# Substitutions in a nanobody against an NfeD-like protein

The target is an NfeD-like C-terminal domain-containing protein from unclassified Cyanobacteriota.

Target sequence: MMMLLPKTNSLDYAIVDKPIALHQPGRIKYQGTYWKAALADPSCERIEVGESVRVVDRQGITLLVTPVSFESV

Starting nanobody, numbered sequentially along the chain: DVQLVESGGGLVQAGGSLRVSCAASGRTSSVSVIGWFRQAPGKEREFVAAITLNSGRTYYADSVKGRFTISRDSAKNTVYLQMNSLKPEDTAVYYCAAFRLREDPYTGRYTPEVYWGQGTQVTVSS

The two are predicted to dock like this:
Amino acid sequence: MMMLLPKTNSLDYAIVDKPIALHQPGRIKYQGTYWKAALADPSCERIEVGESVRVVDRQGITLLVTPVSFESV
Amino acid sequence: DVQLVESGGGLVQAGGSLRVSCAASGRTSSVSVIGWFRQAPGKEREFVAAITLNSGRTYYADSVKGRFTISRDSAKNTVYLQMNSLKPEDTAVYYCAAFRLREDPYTGRYTPEVYWGQGTQVTVSS
């Protein structure tokens, strides 16, 4: 379940520049530059341009991302 | 910076329907997600539903799937929660929340910001 955002340690956010789909890496704007990006979790099938994501890991030159999480407050 | 005003709360019989609205104003162009949370007396605030403003993707808590629908108007500044088949356990204050990423122009890093409305009371009588 996605939850609305943590308030701390939130410097790993990015915005999708090219769609990211299962087995089809896309592109994100992250820390001022563009990076190849793939889904971190196969239960999320697709993330569209302009959506906010969180960078959770890296495999080589590809960043692994998940949709923005929502947290209970 | 971003102001949210909920409306549409009230008293409704179990099995009934109600629509609550969230009007956003201020610096709304960078808001990426708007959602609804609720808090019943003595309980923690819980996620209800969210919609991404760019793509229109929707998310729902399991407890409301199939009964509640989140949507937005074509002008993008108002988000609705249509609540059908209401149960007494849906009684709560419903809060609207907006999520945006603020870009640091020097580092390019994104900082998340969350804005909350004041809430609207929904009471479902049995």
């Amino acid at each position: 379940m996605m939850m609305l955002l943590p308030k701390t340690n939130s410097l790993d956010y990015a915005i999708v520049d090219k769609p990211i789909a299962l087995h089809q890496p896309g592109r994100i704007k992250y820390q001022g530059t563009y990076w190849k990006a793939a889904l971190a979790d196969p239960s999320c099938e697709r993330i569209e341009v302009g959506e906010s994501v969180r960078v959770v890991d890296r495999q080589g030159i590809t960043l692994l991302v998940t949709p923005v999480s929502f947290e209970s407050v | 910076d971003v102001q949210l005003v909920e409306s549409g709360g009230g008293l409704v019989q179990a099995g009934g329907s109600l629509r609550v609205s969230c009007a956003a104003s201020g610096r709304t162009s960078s808001v990426s997600v708007i959602g609804w949370f609720r808090q019943a007396p003595g309980k923690e605030r819980e996620f209800v539903a969210a919609i991404t403003l760019n793509s229109g993707r929707t998310y729902y808590a399991d407890s409301v799937k199939g009964r509640f629908t989140i949507s937005r108007d074509s002008a993008k500044n108002t988000v609705y929660l249509q609540m059908n088949s209401l149960k007494p356990e849906d009684t709560a204050v419903y809060y609207c929340a907006a999520f945006r990423l603020r870009e640091d122009p020097y580092t390019g890093r994104y900082t998340p910001e969350v804005y909350w409305g004041q809430g609207t009371q929904v009471t479902v009588s049995s």

All structures and outcomes here are computed, not measured, and real binding may differ.

## Around target S52 and P67

Would you keep or drop the binder substitution S32R, in CDR1?

Either would do, as predicted binding hardly shifts. Serine hydrogen-bonds to target S52, whereas arginine rests against target I15. Elsewhere, binder G108 gains a backbone hydrogen bond with target G32, and binder L101 loses contact with target S52. The gains and losses seem to cancel, and the starting sequence remains the working design.

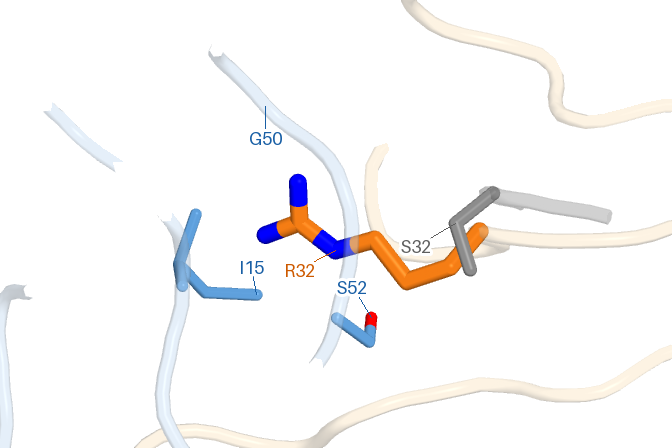
S32R near target I15, G50 and S52, with the old side chain in gray, the new one in orange and target residues in blue. These views use one predicted model apiece and draw its polar contacts as dashes; a bond that most other predictions lack is treated as absent in the text.

What does Y59H, in CDR2, do to binding?

It enhances predicted binding. The tyrosine only grazes target P67, and the histidine only grazes target E71. The clearer change is nearby, where binder T52 now packs against target E51 and binder R57 forms a salt bridge with it. The smaller ring may help indirectly, by letting CDR2 settle against this acidic residue. Y59H enters the working design.

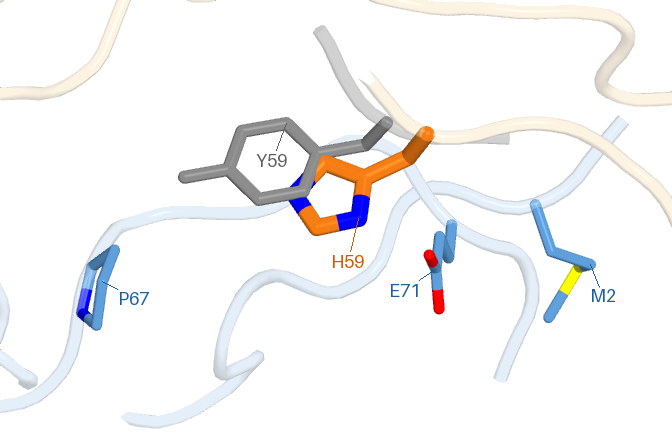
Y59H with target M2, P67 and E71.

Would F99W, in CDR3, bind more weakly than the working design, or more strongly?

More weakly, the prediction suggests. Phenylalanine lies against target Y13, V68 and F70, a largely hydrophobic patch. Tryptophan keeps these partners and adds target S52, but binder T52 loses its contact with target E51. The larger ring may nudge CDR2 out of place, so F99 stays.

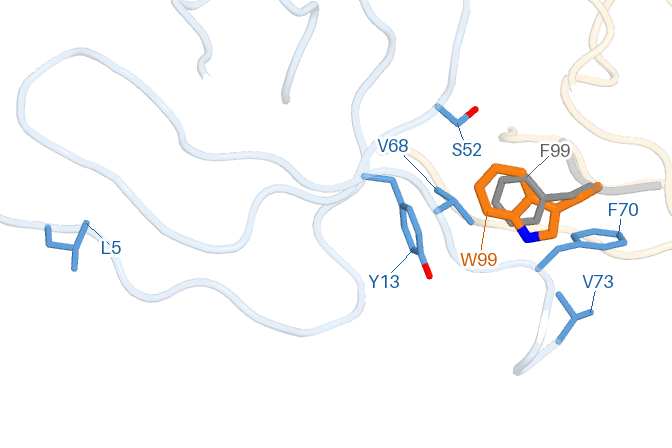
F99W among target Y13, S52, V68 and F70.

After N54D, in CDR2, does binding go down?

Yes, predicted binding falls sharply. Asparagine hydrogen-bonds to the backbone of target V49 and sits against target G50, while the aspartate variant cannot be placed reliably on the target. Aspartate has nearly the same shape, but it lacks the amide hydrogen-bond donor and brings a negative charge near target E48 and E51. Either difference could explain the loss, and N54 is retained.

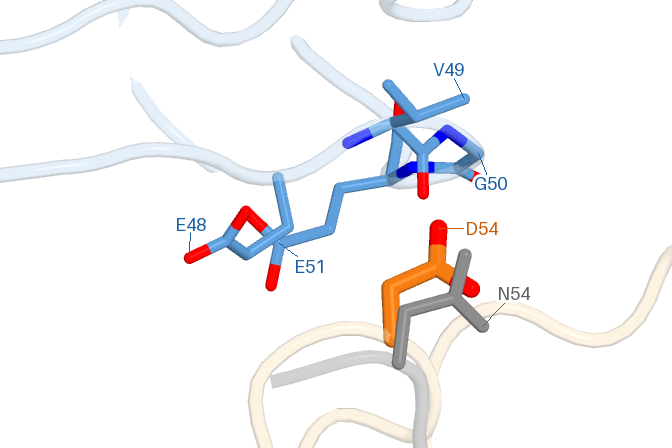
N54D laid onto the earlier design's pose, beside target E48, V49, G50 and E51.

## CDR3 beside target K29 and I15

Would you keep the E103Q design or drop it?

Drop it, because predicted binding suffers. The binder's glutamate forms a salt bridge with target K29, which glutamine only brushes. Since the two side chains are similar in size, the negative charge is probably what matters.

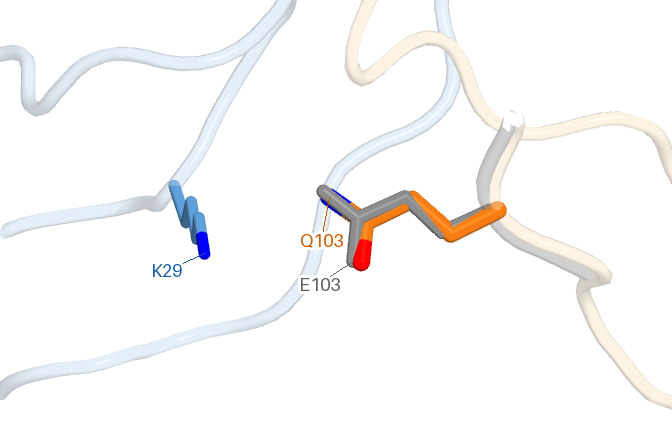
E103Q beside target K29.

How does E103W affect binding?

It greatly impairs predicted binding. Tryptophan gives up the salt bridge with target K29 and lies against target Q31 and G32. Binder N54 gains a hydrogen bond to the backbone of target G50, and binder R109 a salt bridge with target D12, but these apparently do not compensate. Both neutral replacements point to the value of the charge pair, so E103 stays.

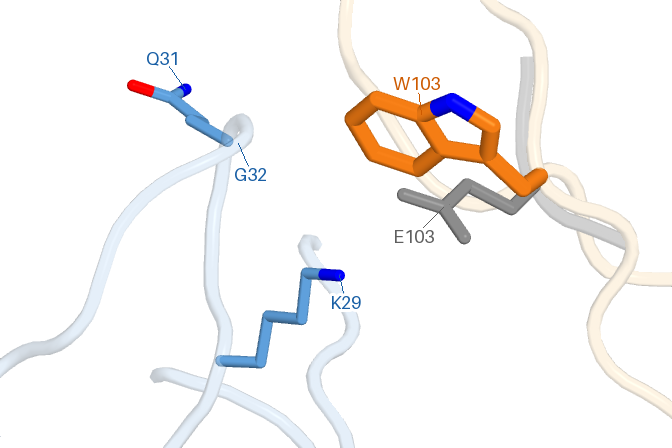
E103W with target K29, Q31 and G32.

Is L101W likely to bind more weakly or more strongly than the working design?

Much more weakly, by prediction. The binder's leucine nestles against target Y13, I15 and S52, and with tryptophan no dependable arrangement of the complex emerges. A large, rigid ring system may not fit the space that leucine fills. The substitution is dropped.

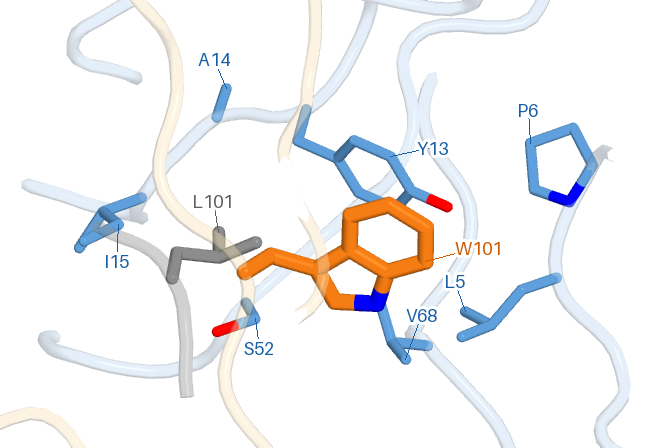
L101W laid onto the earlier design's pose, near target Y13, I15 and S52.

## Side chains facing target F70 and I15

Does binding decline after V33L, in CDR1?

No, it is predicted to rise. Valine contacts target F70, and the longer leucine reaches target S69 as well. Binder R57 loses its hydrogen bond to the backbone of target R46, but fuller packing around the aromatic ring seems to outweigh this. V33L joins Y59H in the working design.

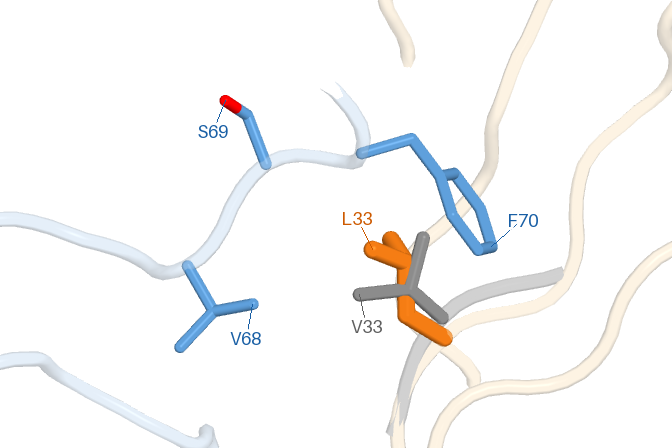
V33L beside target V68, S69 and F70.

Should L101I be kept or dropped?

It should be dropped, since predicted binding suffers badly. Isoleucine holds on to target Y13 and I15 but misses target S52. Contacts also disappear between binder F99 and target S52, and between binder T52 and target E51. Binder R57 regains its bond to the target R46 backbone and binder W116 meets target L4, without rescuing the design. Isoleucine matches leucine in size but branches closer to the backbone, so shape appears to matter here.

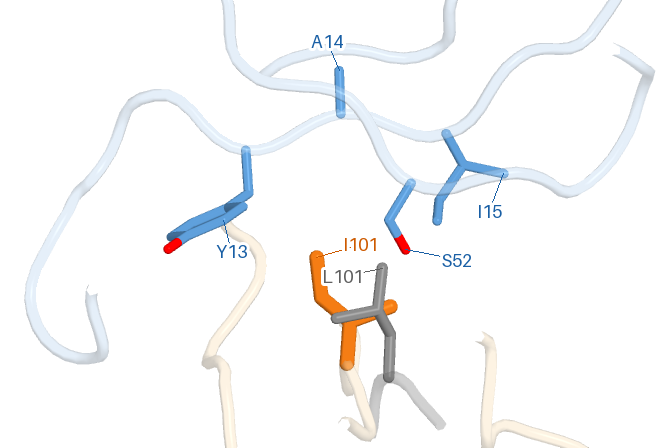
L101I with target Y13, A14, I15 and S52.

What happens to binding with L33T?

Predicted binding is impaired. Threonine, like the original valine, touches target F70 without reaching target S69. Binder T52 and F99 also lose their contacts with target E51 and S52, respectively, although binder R57 recovers its bond to the target R46 backbone. The position seems to prefer a longer nonpolar side chain, and L33 stays.

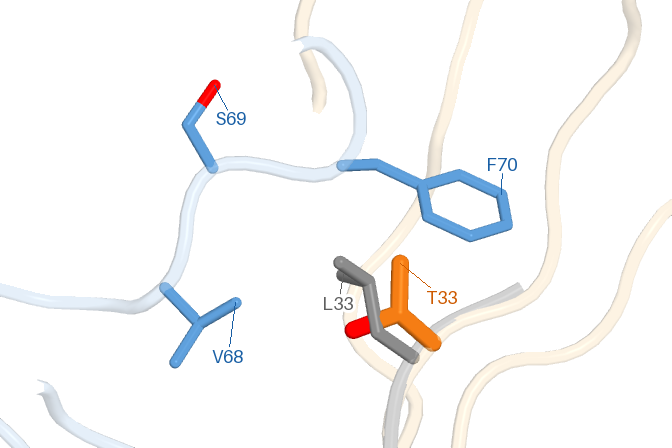
L33T beside target V68, S69 and F70.

## Loops near target D12 and the E48 to S52 stretch

Would R109P, in CDR3, weaken or strengthen binding?

It is expected to weaken it greatly. Arginine makes only glancing contact with target D12 and Q31, yet the proline variant has no trustworthy docked position. Such light contacts do not explain the loss. Proline restricts the backbone and may distort the loop where neighboring binder Y110 lies across target Y13, A14 and I15. R109 is retained.

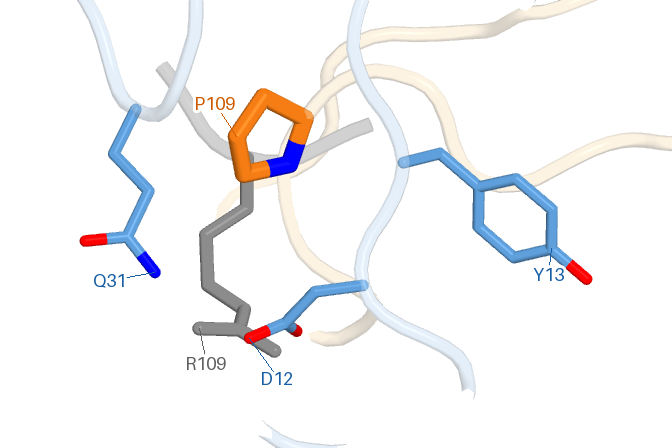
R109P laid onto the earlier design's pose, near target D12, Y13 and Q31.

With S32L, does binding go down?

Yes, and by a large margin in the prediction. Leucine cannot make serine's hydrogen bond to target S52 and only skims target G50 and S52. Binder F99 and L101 both lose contact with target S52 too. Arginine also gave up the hydrogen bond, at no apparent cost, so that loss is unlikely to be the whole reason. A branched nonpolar side chain may fit poorly here without finding compensating contacts. S32 stays.

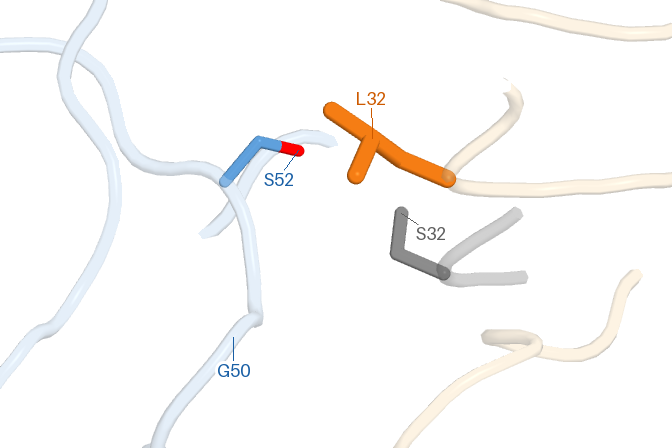
S32L beside target G50 and S52.

Would you keep or drop S55G, in CDR2?

It makes little difference, as predicted binding stays about level. Serine packs against target E48 and hydrogen-bonds to target E51, while glycine retains only a faint contact with target E48. The hydrogen bond seems dispensable, perhaps because binder R57 also engages target E51. With nothing gained, the working design keeps S55.

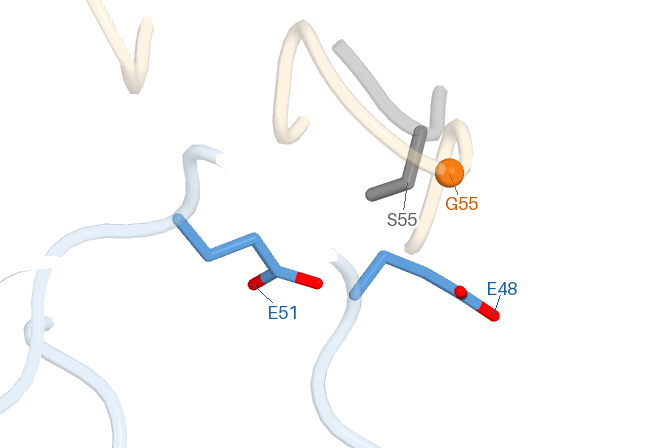
S55G beside target E48 and E51.

## CDR3 along target F70 and Y13

What effect does V114A have on binding?

It lowers predicted binding. The binder's valine is only just in contact with target F70, and alanine has no consistent target partner. Binder T52 slips from target E51 and binder F99 from target S52, while binder R57 regains its bond to the target R46 backbone. Valine may therefore help mainly by supporting the shape of CDR3, and it is retained.

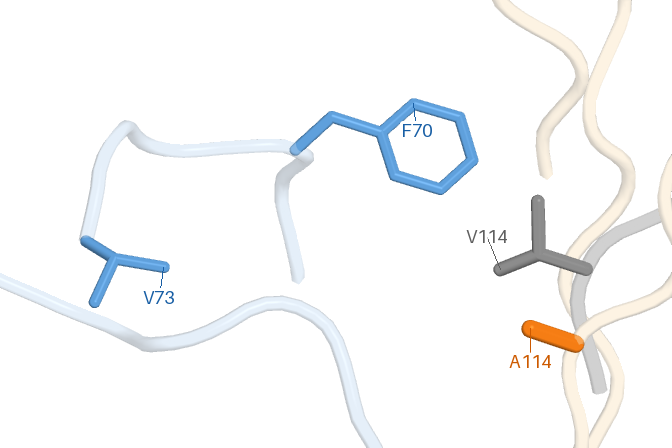
V114A near target F70 and V73.

Would A97Q bind more weakly than the working design, or more strongly?

More weakly, according to the prediction. The binder's alanine sits against target F70, whereas glutamine contacts target L4 instead. Binder F99 loses target F70, and binder L33 loses target S69. A longer, polar side chain probably disturbs the pocket that receives the target's ring, so A97 stays.

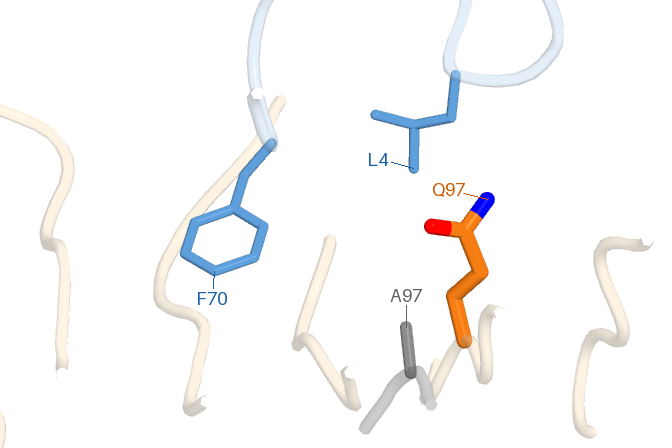
A97Q with target L4 and F70.

Does binding fall after A97Y?

Yes, it is predicted to fall steeply. Tyrosine replaces alanine's packing with a hydrogen bond to the backbone of target F70. Binder F37 shifts from target F70 to V73, and binder T52 and H59 now touch target F70. Meanwhile binder L33 loses target S69, and binder T52 loses target E51. The target's ring appears to be displaced, which suggests, as with glutamine, that alanine's value lies in leaving room. The substitution is dropped.

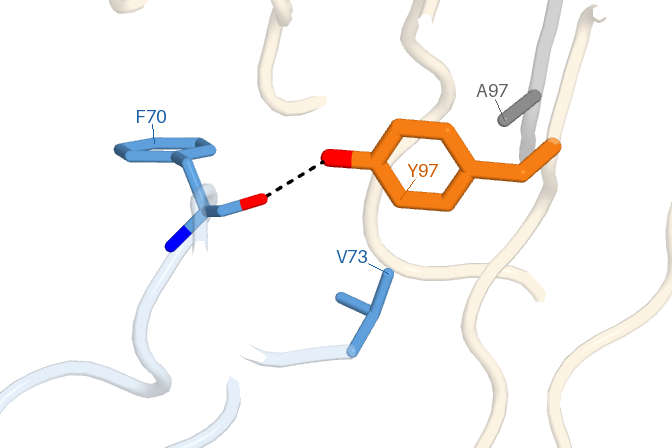
A97Y with target F70 and V73.

Is L101D a substitution to keep or to drop?

Drop it, because predicted binding is far worse. Leucine packs against target Y13, I15 and S52, while the aspartate variant yields no reliable complex. Burying a charge against this largely nonpolar surface is probably costly. Together with tryptophan and isoleucine, the result suggests that the site needs both leucine's shape and its hydrophobicity.

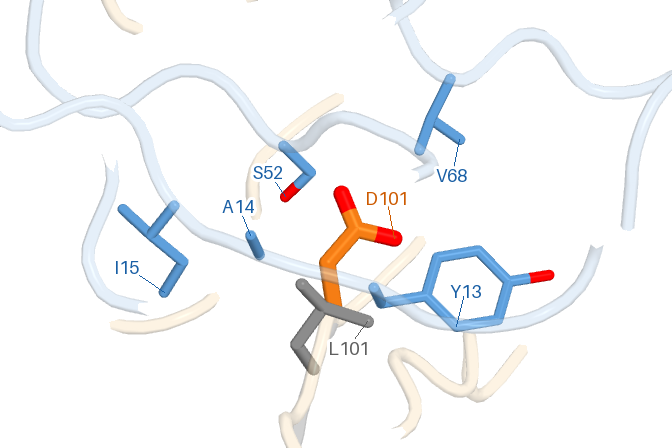
L101D laid onto the earlier design's pose, near target Y13, I15 and S52.

## The whole interface

The best design overall carries Y59H and V33L. It is predicted to bind far better than the starting nanobody, though confidence in its modelled interface is only moderate.

Final sequence: DVQLVESGGGLVQAGGSLRVSCAASGRTSSVSLIGWFRQAPGKEREFVAAITLNSGRTHYADSVKGRFTISRDSAKNTVYLQMNSLKPEDTAVYYCAAFRLREDPYTGRYTPEVYWGQGTQVTVSS

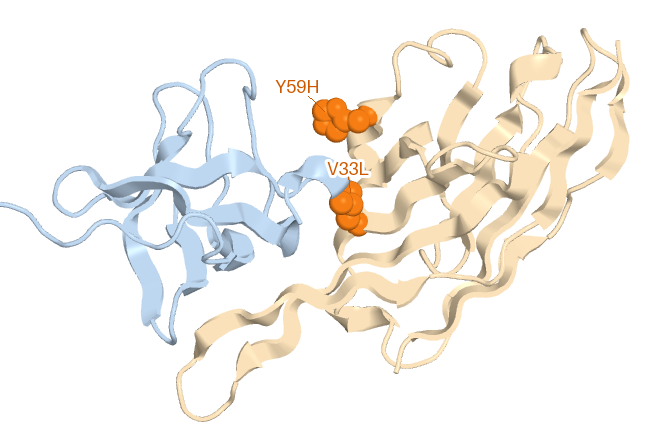
The final complex, with the target in pale blue, the binder in pale orange and the side chains that differ from the start as orange spheres.

What does this target want from a binder?

The predictions favor a snug, nonpolar pocket for target F70, lined by binder L33, F37, F47, A50, A97 and F99. Leucine does better at 33 than shorter side chains, while 97 does best as a small alanine and 99 as phenylalanine rather than tryptophan. A second patch, around target Y13 and I15, is covered by binder L101, Y110 and P112, and none of the replacements tried at 101 comes close to leucine.

Among the polar contacts, the predictions favor a negative charge at binder 103 facing target K29 and asparagine at binder 54. Histidine at binder 59 is also favored, possibly because it lets binder R57 pair with target E51. Binder 55 tolerates glycine, and binder 32 accepts serine or arginine but not leucine.

The changes they argue against are added bulk at binder 97, 99 or 101, aspartate at 54 or 101, loss of the charge at 103, proline at 109 and trimming the valine at 114.